Side-chain changes in a minibinder against a bacterial orotate phosphoribosyltransferase

Target sequence: MKQVLLNAKWIEWMSQAFLELLERYRGQIKGVGGMTMGADPIVTAVSLRSSQNGWPLNGFYIRKEPKSHGTSRWVEGLKNFSVGDKVIIMEDVVTTGGSSLKAVERAEEAGLQVLGIIACVDREEGGREKIEERGLRFHSLTTKSEILAR

Starting binder, 82 residues: QEYTDEEIIELIEKAEKALDKLEKKIEELKKRGDKESFDASYYLEHKYSDLKWALIYLQFAFKYGFDPNEAVKEVEEALRSV

Predicted starting complex, target first:
Amino acid sequence: MKQVLLNAKWIEWMSQAFLELLERYRGQIKGVGGMTMGADPIVTAVSLRSSQNGWPLNGFYIRKEPKSHGTSRWVEGLKNFSVGDKVIIMEDVVTTGGSSLKAVERAEEAGLQVLGIIACVDREEGGREKIEERGLRFHSLTTKSEILAR
Amino acid sequence: QEYTDEEIIELIEKAEKALDKLEKKIEELKKRGDKESFDASYYLEHKYSDLKWALIYLQFAFKYGFDPNEAVKEVEEALRSV
Repeated sequence: MKQVLLNAKWIEWMSQAFLELLERYRGQIKGVGGMTMGADPIVTAVSLRSSQNGWPLNGFYIRKEPKSHGTSRWVEGLKNFSVGDKVIIMEDVVTTGGSSLKAVERAEEAGLQVLGIIACVDREEGGREKIEERGLRFHSLTTKSEILAR
Repeated sequence: QEYTDEEIIELIEKAEKALDKLEKKIEELKKRGDKESFDASYYLEHKYSDLKWALIYLQFAFKYGFDPNEAVKEVEEALRSV
């Protein structure tokens, strides 16, 4: 992990930005998660910040490789959820959406109901459209177009 | 130092291309299945993660008008190491 992930001001800013987008799901969702390892800092920071803000959201991580033992082959942190719990998947970068939909499928296999995906950066390479075609909501903190236009 | 918008945009694009190339190489190495390829993929995954987060930092600093100097250094360092 690089120094930018260890910068307290940036992690505070980023977790706040995610929570602002998550506000639209207040009262509906039980937690947030994402595909390891890119999402791990986001999930933990947002989970901590949500508790500090008085509406705790538990976290979960989705593995890239299945686990051979335990209660779920794809999801860490599942013990803090019940079957059917509604969640949001968070990502660092969305490009084509393939990895995102894989994460959704794994969370669904574990019994969670995914309502949508929120990314730090949408590179605008078709991922939003693919995710929305699946019936999921998609948001990002920013897009490639917004960055370049600033 | 001061960076022009054009210089920052060029660095962003360079980092994006490097990330795409790294991702493909990591996938190729994992498919080989031998220990040396696995060790190399593990090393490259760390470089990929470092570059990705440095780039996110630069993109957000650029978009929101924060001083980009530290983020530029992080991206340049990450690019040199790959």

The site was a largely helical surface of the enzyme. The binder's second helix laid Trp53 and Phe60 against a hydrophobic patch that included target Val4, Trp10, Trp13 and Met14, while acidic residues on its first helix faced target Arg123, Lys144 and Arg150. Nothing was tested at the bench, so all structures and effects on binding here are model predictions. Each candidate was made from, and compared with, the current lead, initially the starting binder. Residues belong to the binder unless marked as the target's.

The first candidate, p.Asp5Leu, replaced an aspartate that formed a salt bridge with target Arg150. The modelled interaction became much weaker. Leucine only grazed target Ile147 and Arg150, and Lys63 lost its hydrogen bond to target Thr142. A nonpolar side chain probably had little to offer the arginine's charged tip.

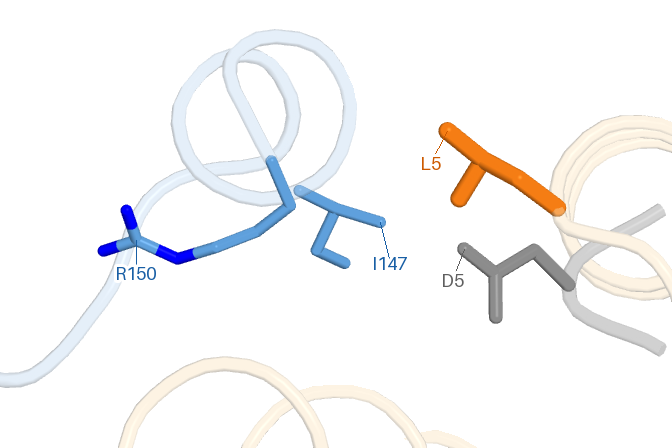
The p.Asp5Leu change beside target Ile147 and Arg150, with the old side chain gray, the new one orange and target residues blue, as in all the close-ups. Each close-up shows one of several predicted models, with close polar atoms joined by dashes; the text follows the consensus of the predictions, so the two can differ.

Next, p.Ile9Glu changed an isoleucine that rested against target Leu148. This greatly weakened the modelled interaction, and the binder could not be placed reliably. A charge beside leucine may have been costly in this sequence, but no dependable structure was available to confirm that.

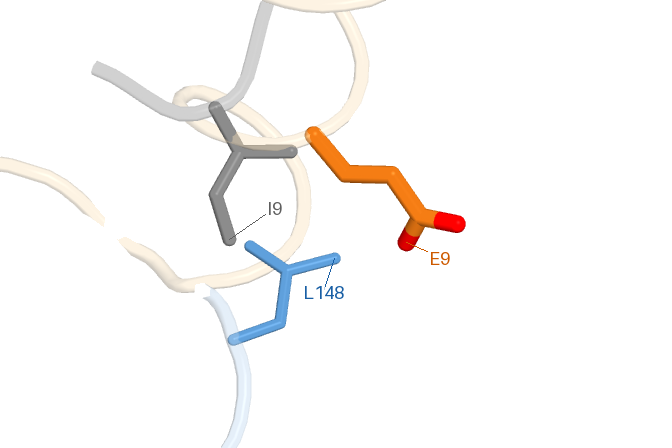
The p.Ile9Glu change beside target Leu148.

In p.Ala54Ile/p.Phe60Leu/p.Phe66Gly, Ala54 had no consistent contact, Phe60 sat among target Trp10, Trp13, Cys120, Leu141 and Thr142, and Phe66 touched target Trp10 from a loop. The modelled interaction stayed about the same. Leu60 kept target Trp10, Leu141 and Thr142, Gly66 lost contact, and Ile54 brushed target Val4. Ile56 gained target Cys120 and Val121, perhaps compensating for the missing rings.

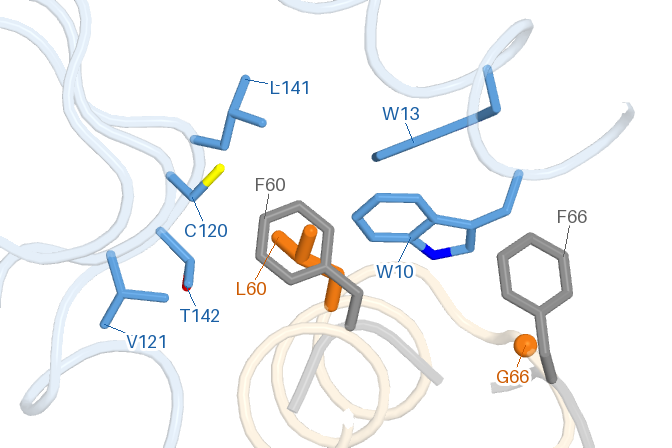
The p.Phe60Leu and p.Phe66Gly changes with target Trp10, Trp13, Cys120, Val121, Leu141 and Thr142.

With p.Phe60Arg, the ring in that same pocket alone was replaced. A much weaker modelled interaction followed, with no trustworthy placement of the binder. Arginine would have to shed water to enter these mostly nonpolar surroundings, a likely reason for the loss.

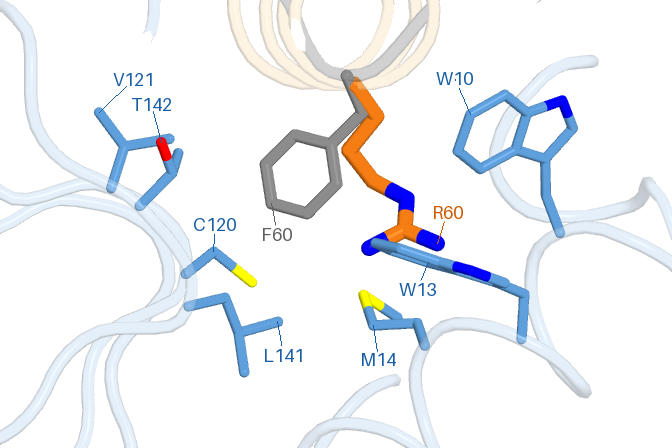
The p.Phe60Arg change laid onto the earlier design's pose, among target residues including Trp10, Trp13, Met14 and Leu141.

The candidate p.Lys31Ala/p.Tyr57Phe/p.Glu74Leu changed a lysine without regular target contact, a tyrosine against target Val4 and Trp10, and a glutamate against target Gln3. There was little difference in the modelled interaction. Phe57 and Leu74 kept those neighbours and Ala31 stayed clear, suggesting that neither the hydroxyl at 57 nor the charge at 74 was essential.

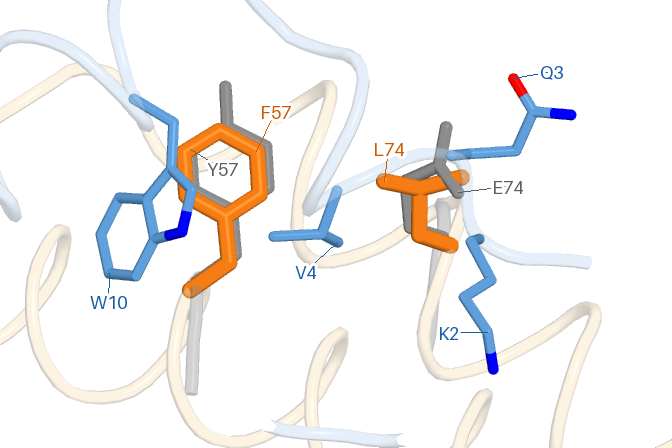
The p.Tyr57Phe and p.Glu74Leu changes near target Lys2, Gln3, Val4 and Trp10.

In p.Asp50Tyr/p.Tyr57Phe/p.Phe60Pro, the same tyrosine and the pocket phenylalanine changed along with Asp50, which lightly touched target Met1 and Lys2. The modelled interaction came out far weaker, and the binder's position was uncertain. Proline was the natural suspect, since it disrupts helices and would fill little of the pocket, although Tyr50 could also have contributed.

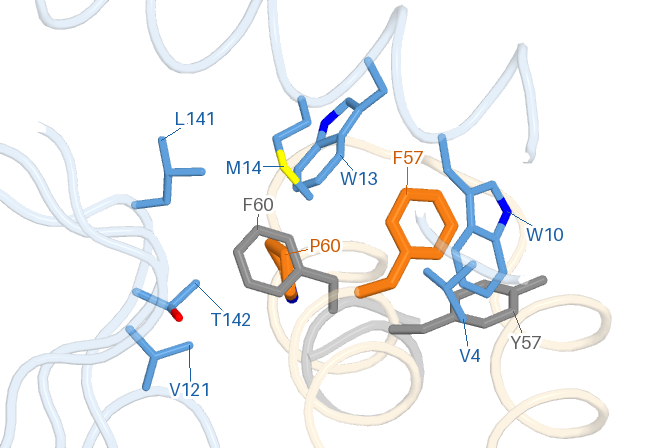
The p.Phe60Pro and p.Tyr57Phe changes near target Val4, Trp10, Trp13 and Leu141.

Then came p.Asp5Glu/p.Ala54Tyr/p.Phe62Met. Asp5 paired with target Arg150 and Ala54 had no lasting contact. Phe62 lay against target Ile147 and Arg150, and made a backbone hydrogen bond with that arginine. Together the changes made the modelled interaction much weaker. Glu5 touched the arginine without a salt bridge, Met62 kept only target Ile147, and Tyr54 met target Gln3 and Val4. The looser hold on target Arg150 may have mattered, though no change was isolated.

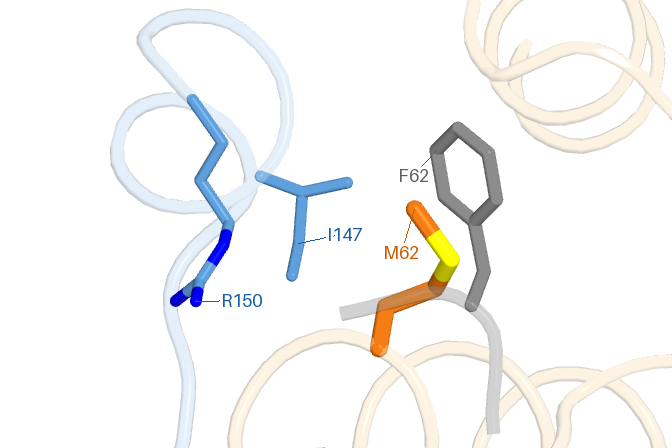
The p.Phe62Met change beside target Ile147 and Arg150.

In p.Asp20Tyr/p.Lys52Tyr/p.Glu77Thr, Asp20 had formed a salt bridge with target Arg123, Lys52 had paired with target Asp92 and touched target Val93, and Glu77 had no regular partner. The modelled interaction weakened sharply, leaving no dependable binding arrangement. Exchanging complementary charges for bulky neutral rings was a plausible cause.

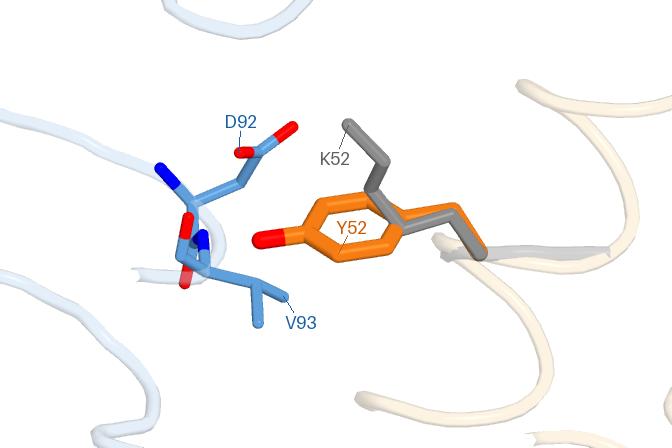
The p.Lys52Tyr change laid onto the earlier design's pose, beside target Asp92 and Val93.

The single change p.Ile12Met concerned a first-helix residue that only just reached target Ile147. The modelled interaction got stronger, and this candidate became the current lead. Met12 settled against that isoleucine, as did Lys63, although Glu16 now lay near the like charge of target Glu125. Methionine's longer, flexible side chain probably closed a gap that branched isoleucine could not.

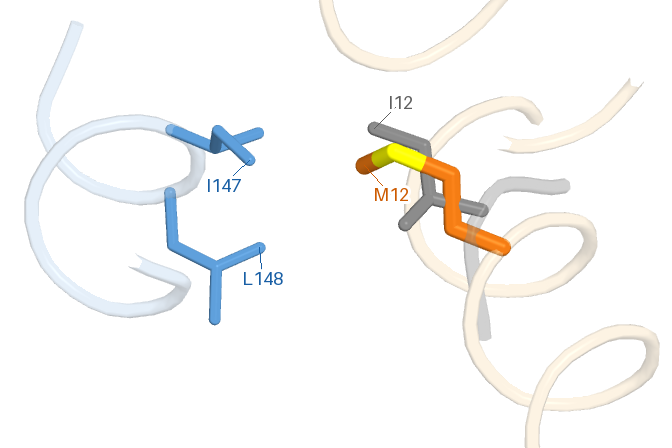
The p.Ile12Met change beside target Ile147 and Leu148.

On that background came p.Lys30Arg/p.Asp50Asn/p.Phe62Gln. Lys30 paired with target Glu65, Asp50 paired with target Lys2 and touched target Met1, and Phe62 held target Arg150. The result was a much weaker modelled interaction. Arg30 sat near the positive target Lys64, and Asn50 kept only target Met1. Gln62 hydrogen-bonded to target Arg150, but Asp5 lost its bridge there. The broad loss of charge pairing offered a likely explanation.

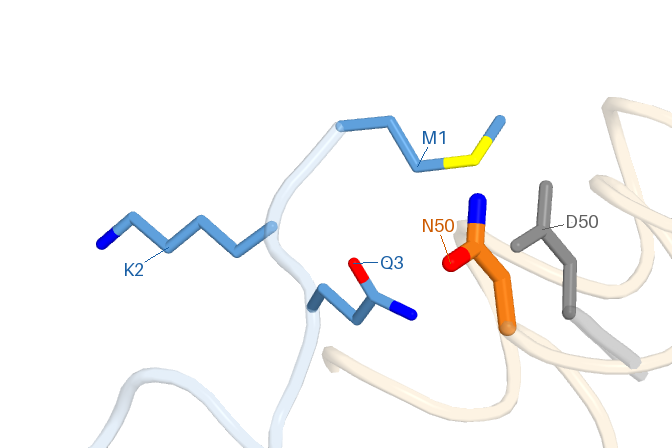
The p.Asp50Asn change near target Met1, Lys2 and Gln3.

In p.Lys63Ile/p.Glu74Ser/p.Glu77Trp, Lys63 had hydrogen-bonded to target Thr142, paired with target Glu146 and touched target Ile147. Glu74 had hydrogen-bonded to the backbone of target Gln3, and Glu77 had touched target Met1. The modelled interaction got weaker. Ile63 lay against target Glu146 and Ile147 without the polar bonds, while Ser74 and Trp77 made no lasting contact. Any of these losses could have contributed.

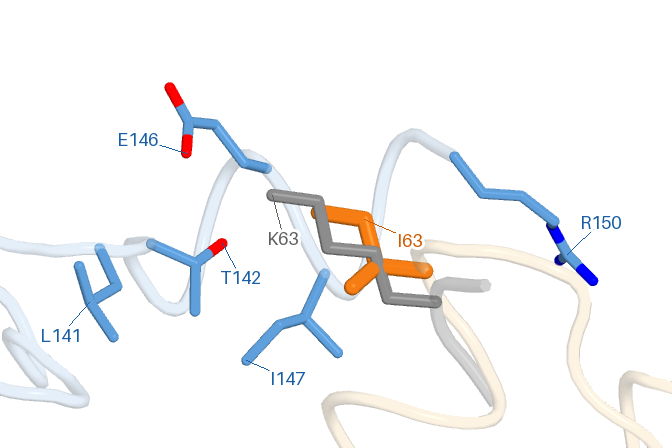
The p.Lys63Ile change among target Leu141, Thr142, Glu146, Ile147 and Arg150.

The candidate p.Leu19Thr/p.Lys25Arg/p.Ser49Thr changed two residues without consistent target contact and a serine hydrogen-bonded to target Lys2. A stronger modelled interaction resulted, and all three changes joined Met12 in the current lead. Thr49 rested against target Met37 instead, Thr19 skimmed target Arg123, and Arg25 stayed clear. Glu45 also gained close contact with target Lys64. Threonine's extra methyl at 49 may have suited the methionine, but the credit belonged to the set.

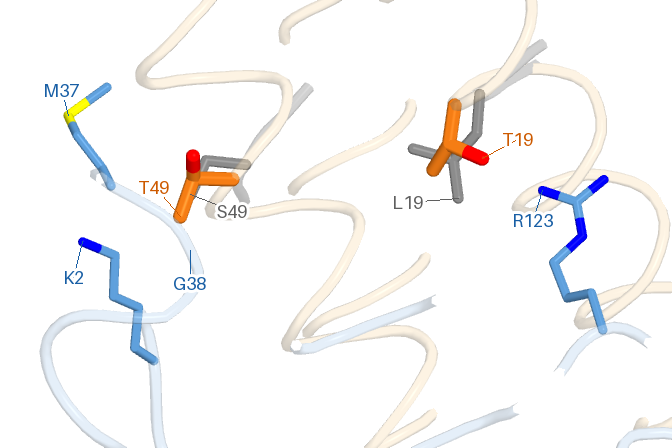
The p.Ser49Thr and p.Leu19Thr changes near target Lys2, Met37, Gly38 and Arg123.

Next was p.Glu45Asp/p.Leu58Phe/p.Phe62Tyr. Glu45 lay along target Lys64 in a salt bridge, Leu58 had no regular contact, and Phe62 met target Ile147 and Arg150. This left the modelled interaction far weaker. Yet Asp45 kept the bridge and touched target Met37, Phe58 stayed off the target, and Tyr62 retained the old contacts. Glu74 lost its hydrogen bond to target Gln3, but the contacts did not explain so large a drop.

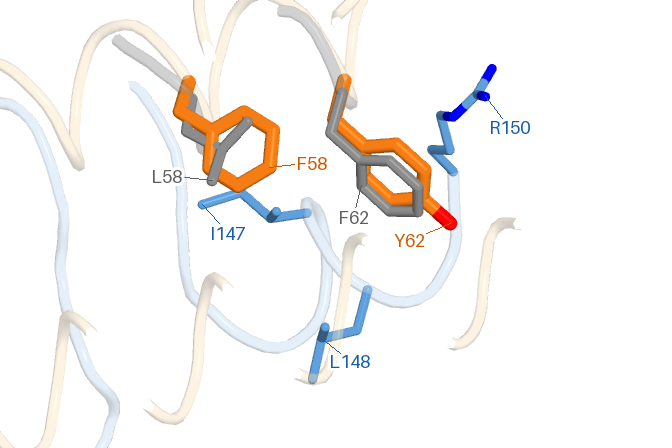
The p.Phe62Tyr and p.Leu58Phe changes with target Ile147, Leu148 and Arg150.

In p.Lys30Ser/p.Tyr64Met/p.Glu74Asp, Lys30 had paired with target Glu65, Tyr64 had touched target Trp13, and Glu74 had met target Met1 and hydrogen-bonded to target Gln3. The modelled interaction was essentially unchanged. Ser30 hardly reached the glutamate, Met64 kept the tryptophan, and Asp74 touched target Gln3 without the bond. These peripheral polar links seemed dispensable, though new contacts from Tyr42 and Glu45 to target Met37 may have offset their loss.

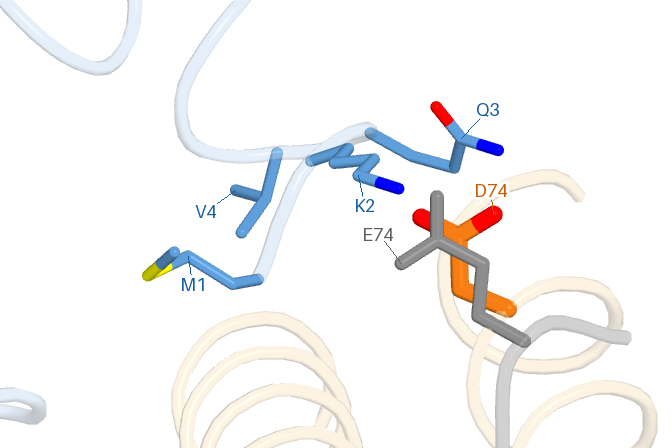
The p.Glu74Asp change near target Met1, Lys2, Gln3 and Val4.

The candidate p.Glu16Asn/p.Thr49Asn/p.Tyr57Phe changed a glutamate bridging target Arg123 and Lys144, the threonine against target Met37, and a tyrosine now against target Gln3 and Val4. The modelled interaction got much weaker. Asn16 made only a hydrogen bond to target Arg123, Asn49 touched target Met1 instead, and Phe57 met target Val4 and Trp10. Since Phe57 had been tolerated in an earlier combination, the asparagines were the likelier cause.

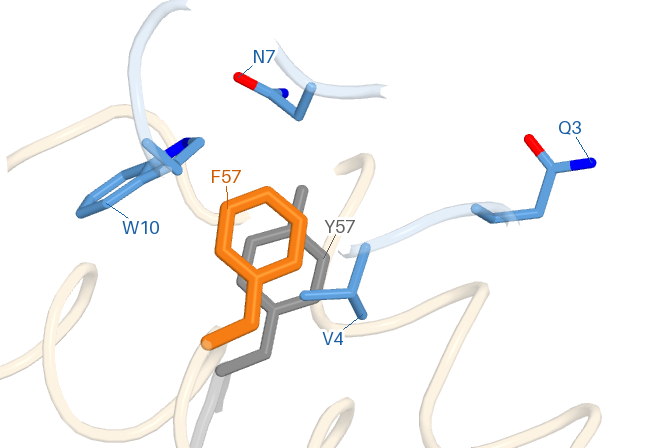
The p.Tyr57Phe change near target Gln3, Val4, Asn7 and Trp10.

Taken alone, p.Phe62Tyr added a hydroxyl to the ring against target Ile147 and Arg150. The modelled interaction held about level. Those contacts and the backbone hydrogen bond all remained, so either ring appeared to serve. The earlier drop with Tyr62 therefore probably involved Asp45, Phe58 or the combination.

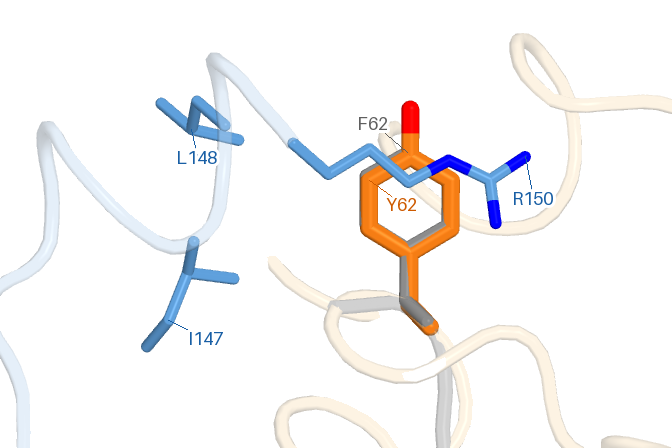
The p.Phe62Tyr change beside target Ile147, Leu148 and Arg150.

In p.Glu16Ile/p.Lys52Glu/p.Glu74Asp, Glu16 had paired with target Arg123 and Lys144, Lys52 with target Asp92, and Glu74 had met target Met1 and Gln3. The modelled interaction was far weaker, and no reliable complex emerged. Isoleucine could form no salt bridge, and Glu52 would face another acid. Both were more plausible causes than Asp74, which had been tolerated before.

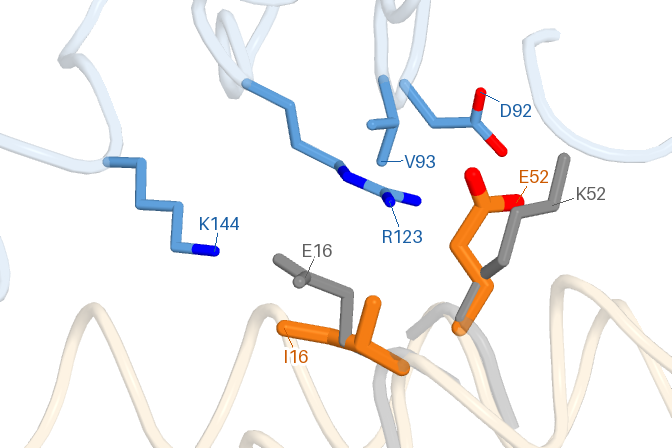
The p.Glu16Ile and p.Lys52Glu changes laid onto the earlier design's pose, with target Asp92, Val93, Arg123 and Lys144.

The candidate p.Asp5Asn/p.Ile9Glu/p.Phe62Tyr changed the aspartate paired with target Arg150, the isoleucine against target Leu148, and the ring against target Ile147 and Arg150. The modelled interaction changed little. Asn5 hydrogen-bonded to the arginine, suggesting that a short polar partner could suffice, and Tyr62 kept the arginine but lost target Ile147. Glu9 lay against target Leu148, despite its heavy cost in the starting binder. The improved background or the accompanying changes may have absorbed that cost; the contacts did not say which.

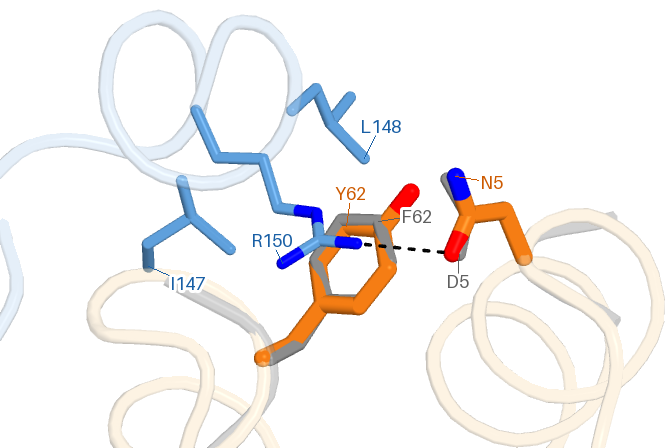
The p.Phe62Tyr and p.Asp5Asn changes near target Ile147, Leu148 and Arg150.

With p.Glu16Gln, the residue bridging target Arg123 and Lys144, close to target Glu125, became a neutral one of similar size. The modelled interaction weakened. Gln16 still touched the arginine but formed no salt bridges, while Ile9 lost target Leu148 and Lys52 lost close packing with target Asp92. The negative charge was apparently worth more than any repulsion from the nearby glutamate, consistent with the Asn16 and Ile16 candidates.

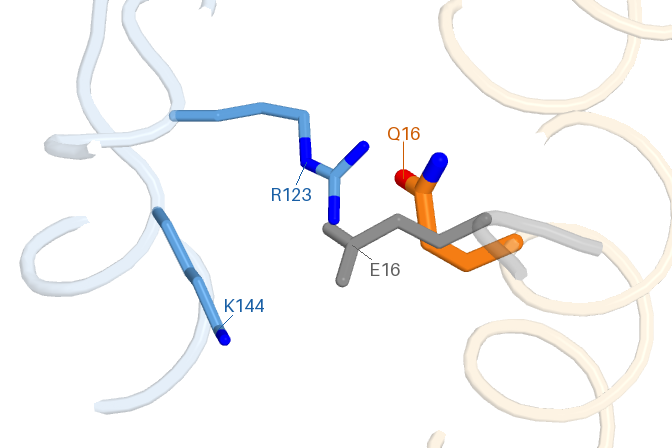
The p.Glu16Gln change beside target Arg123 and Lys144.

The best design overall carried p.Ile12Met/p.Leu19Thr/p.Lys25Arg/p.Ser49Thr. Its modelled interaction was much stronger than the starting binder's, and its interface was predicted with confidence.

Final binder: QEYTDEEIIELMEKAEKATDKLEKRIEELKKRGDKESFDASYYLEHKYTDLKWALIYLQFAFKYGFDPNEAVKEVEEALRSV

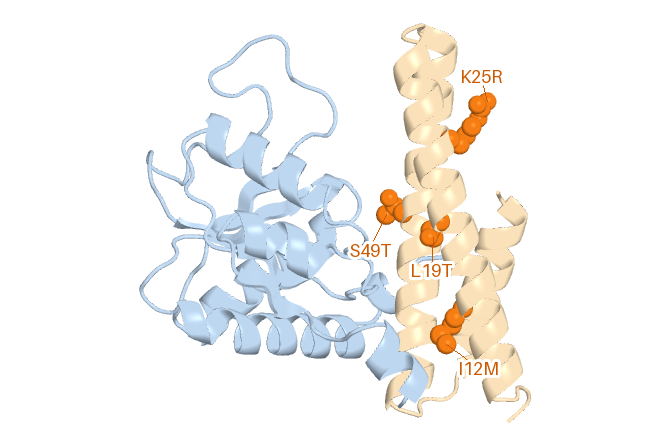
The whole final complex, with the target pale blue, the binder pale orange and side chains that differ from the start as orange spheres.

For this target, the predictions favored a hydrophobic core on the binder's second helix. Trp53 met target Val4, Leu5, Met14 and Ile42, and Ile56 met target Val93, Cys120 and Val121, though neither was varied. Position 60 suited a sizeable nonpolar side chain beside target Trp10, with phenylalanine or, in one combination, leucine serving. At the edges, the predictions favored methionine at 12 against target Ile147, an aromatic ring at 62 against target Arg150, and the threonine set that brought position 49 against target Met37.

Around the core, they favored matched polar partners: glutamate at 16 for target Arg123 and Lys144, and aspartate or possibly asparagine at 5 for target Arg150. Keeping Asp20, Glu45, Asp50, Lys52 and Lys63 opposite target Arg123, Lys64, Lys2, Asp92 and Glu146, respectively, also looked prudent, although these were only changed in groups. Positions 57, 64, 66 and 74 appeared more forgiving. The predictions argued against arginine and probably proline at 60, leucine at 5 and neutral residues at 16, while glutamate at 9 was a risk that depended on the rest of the sequence.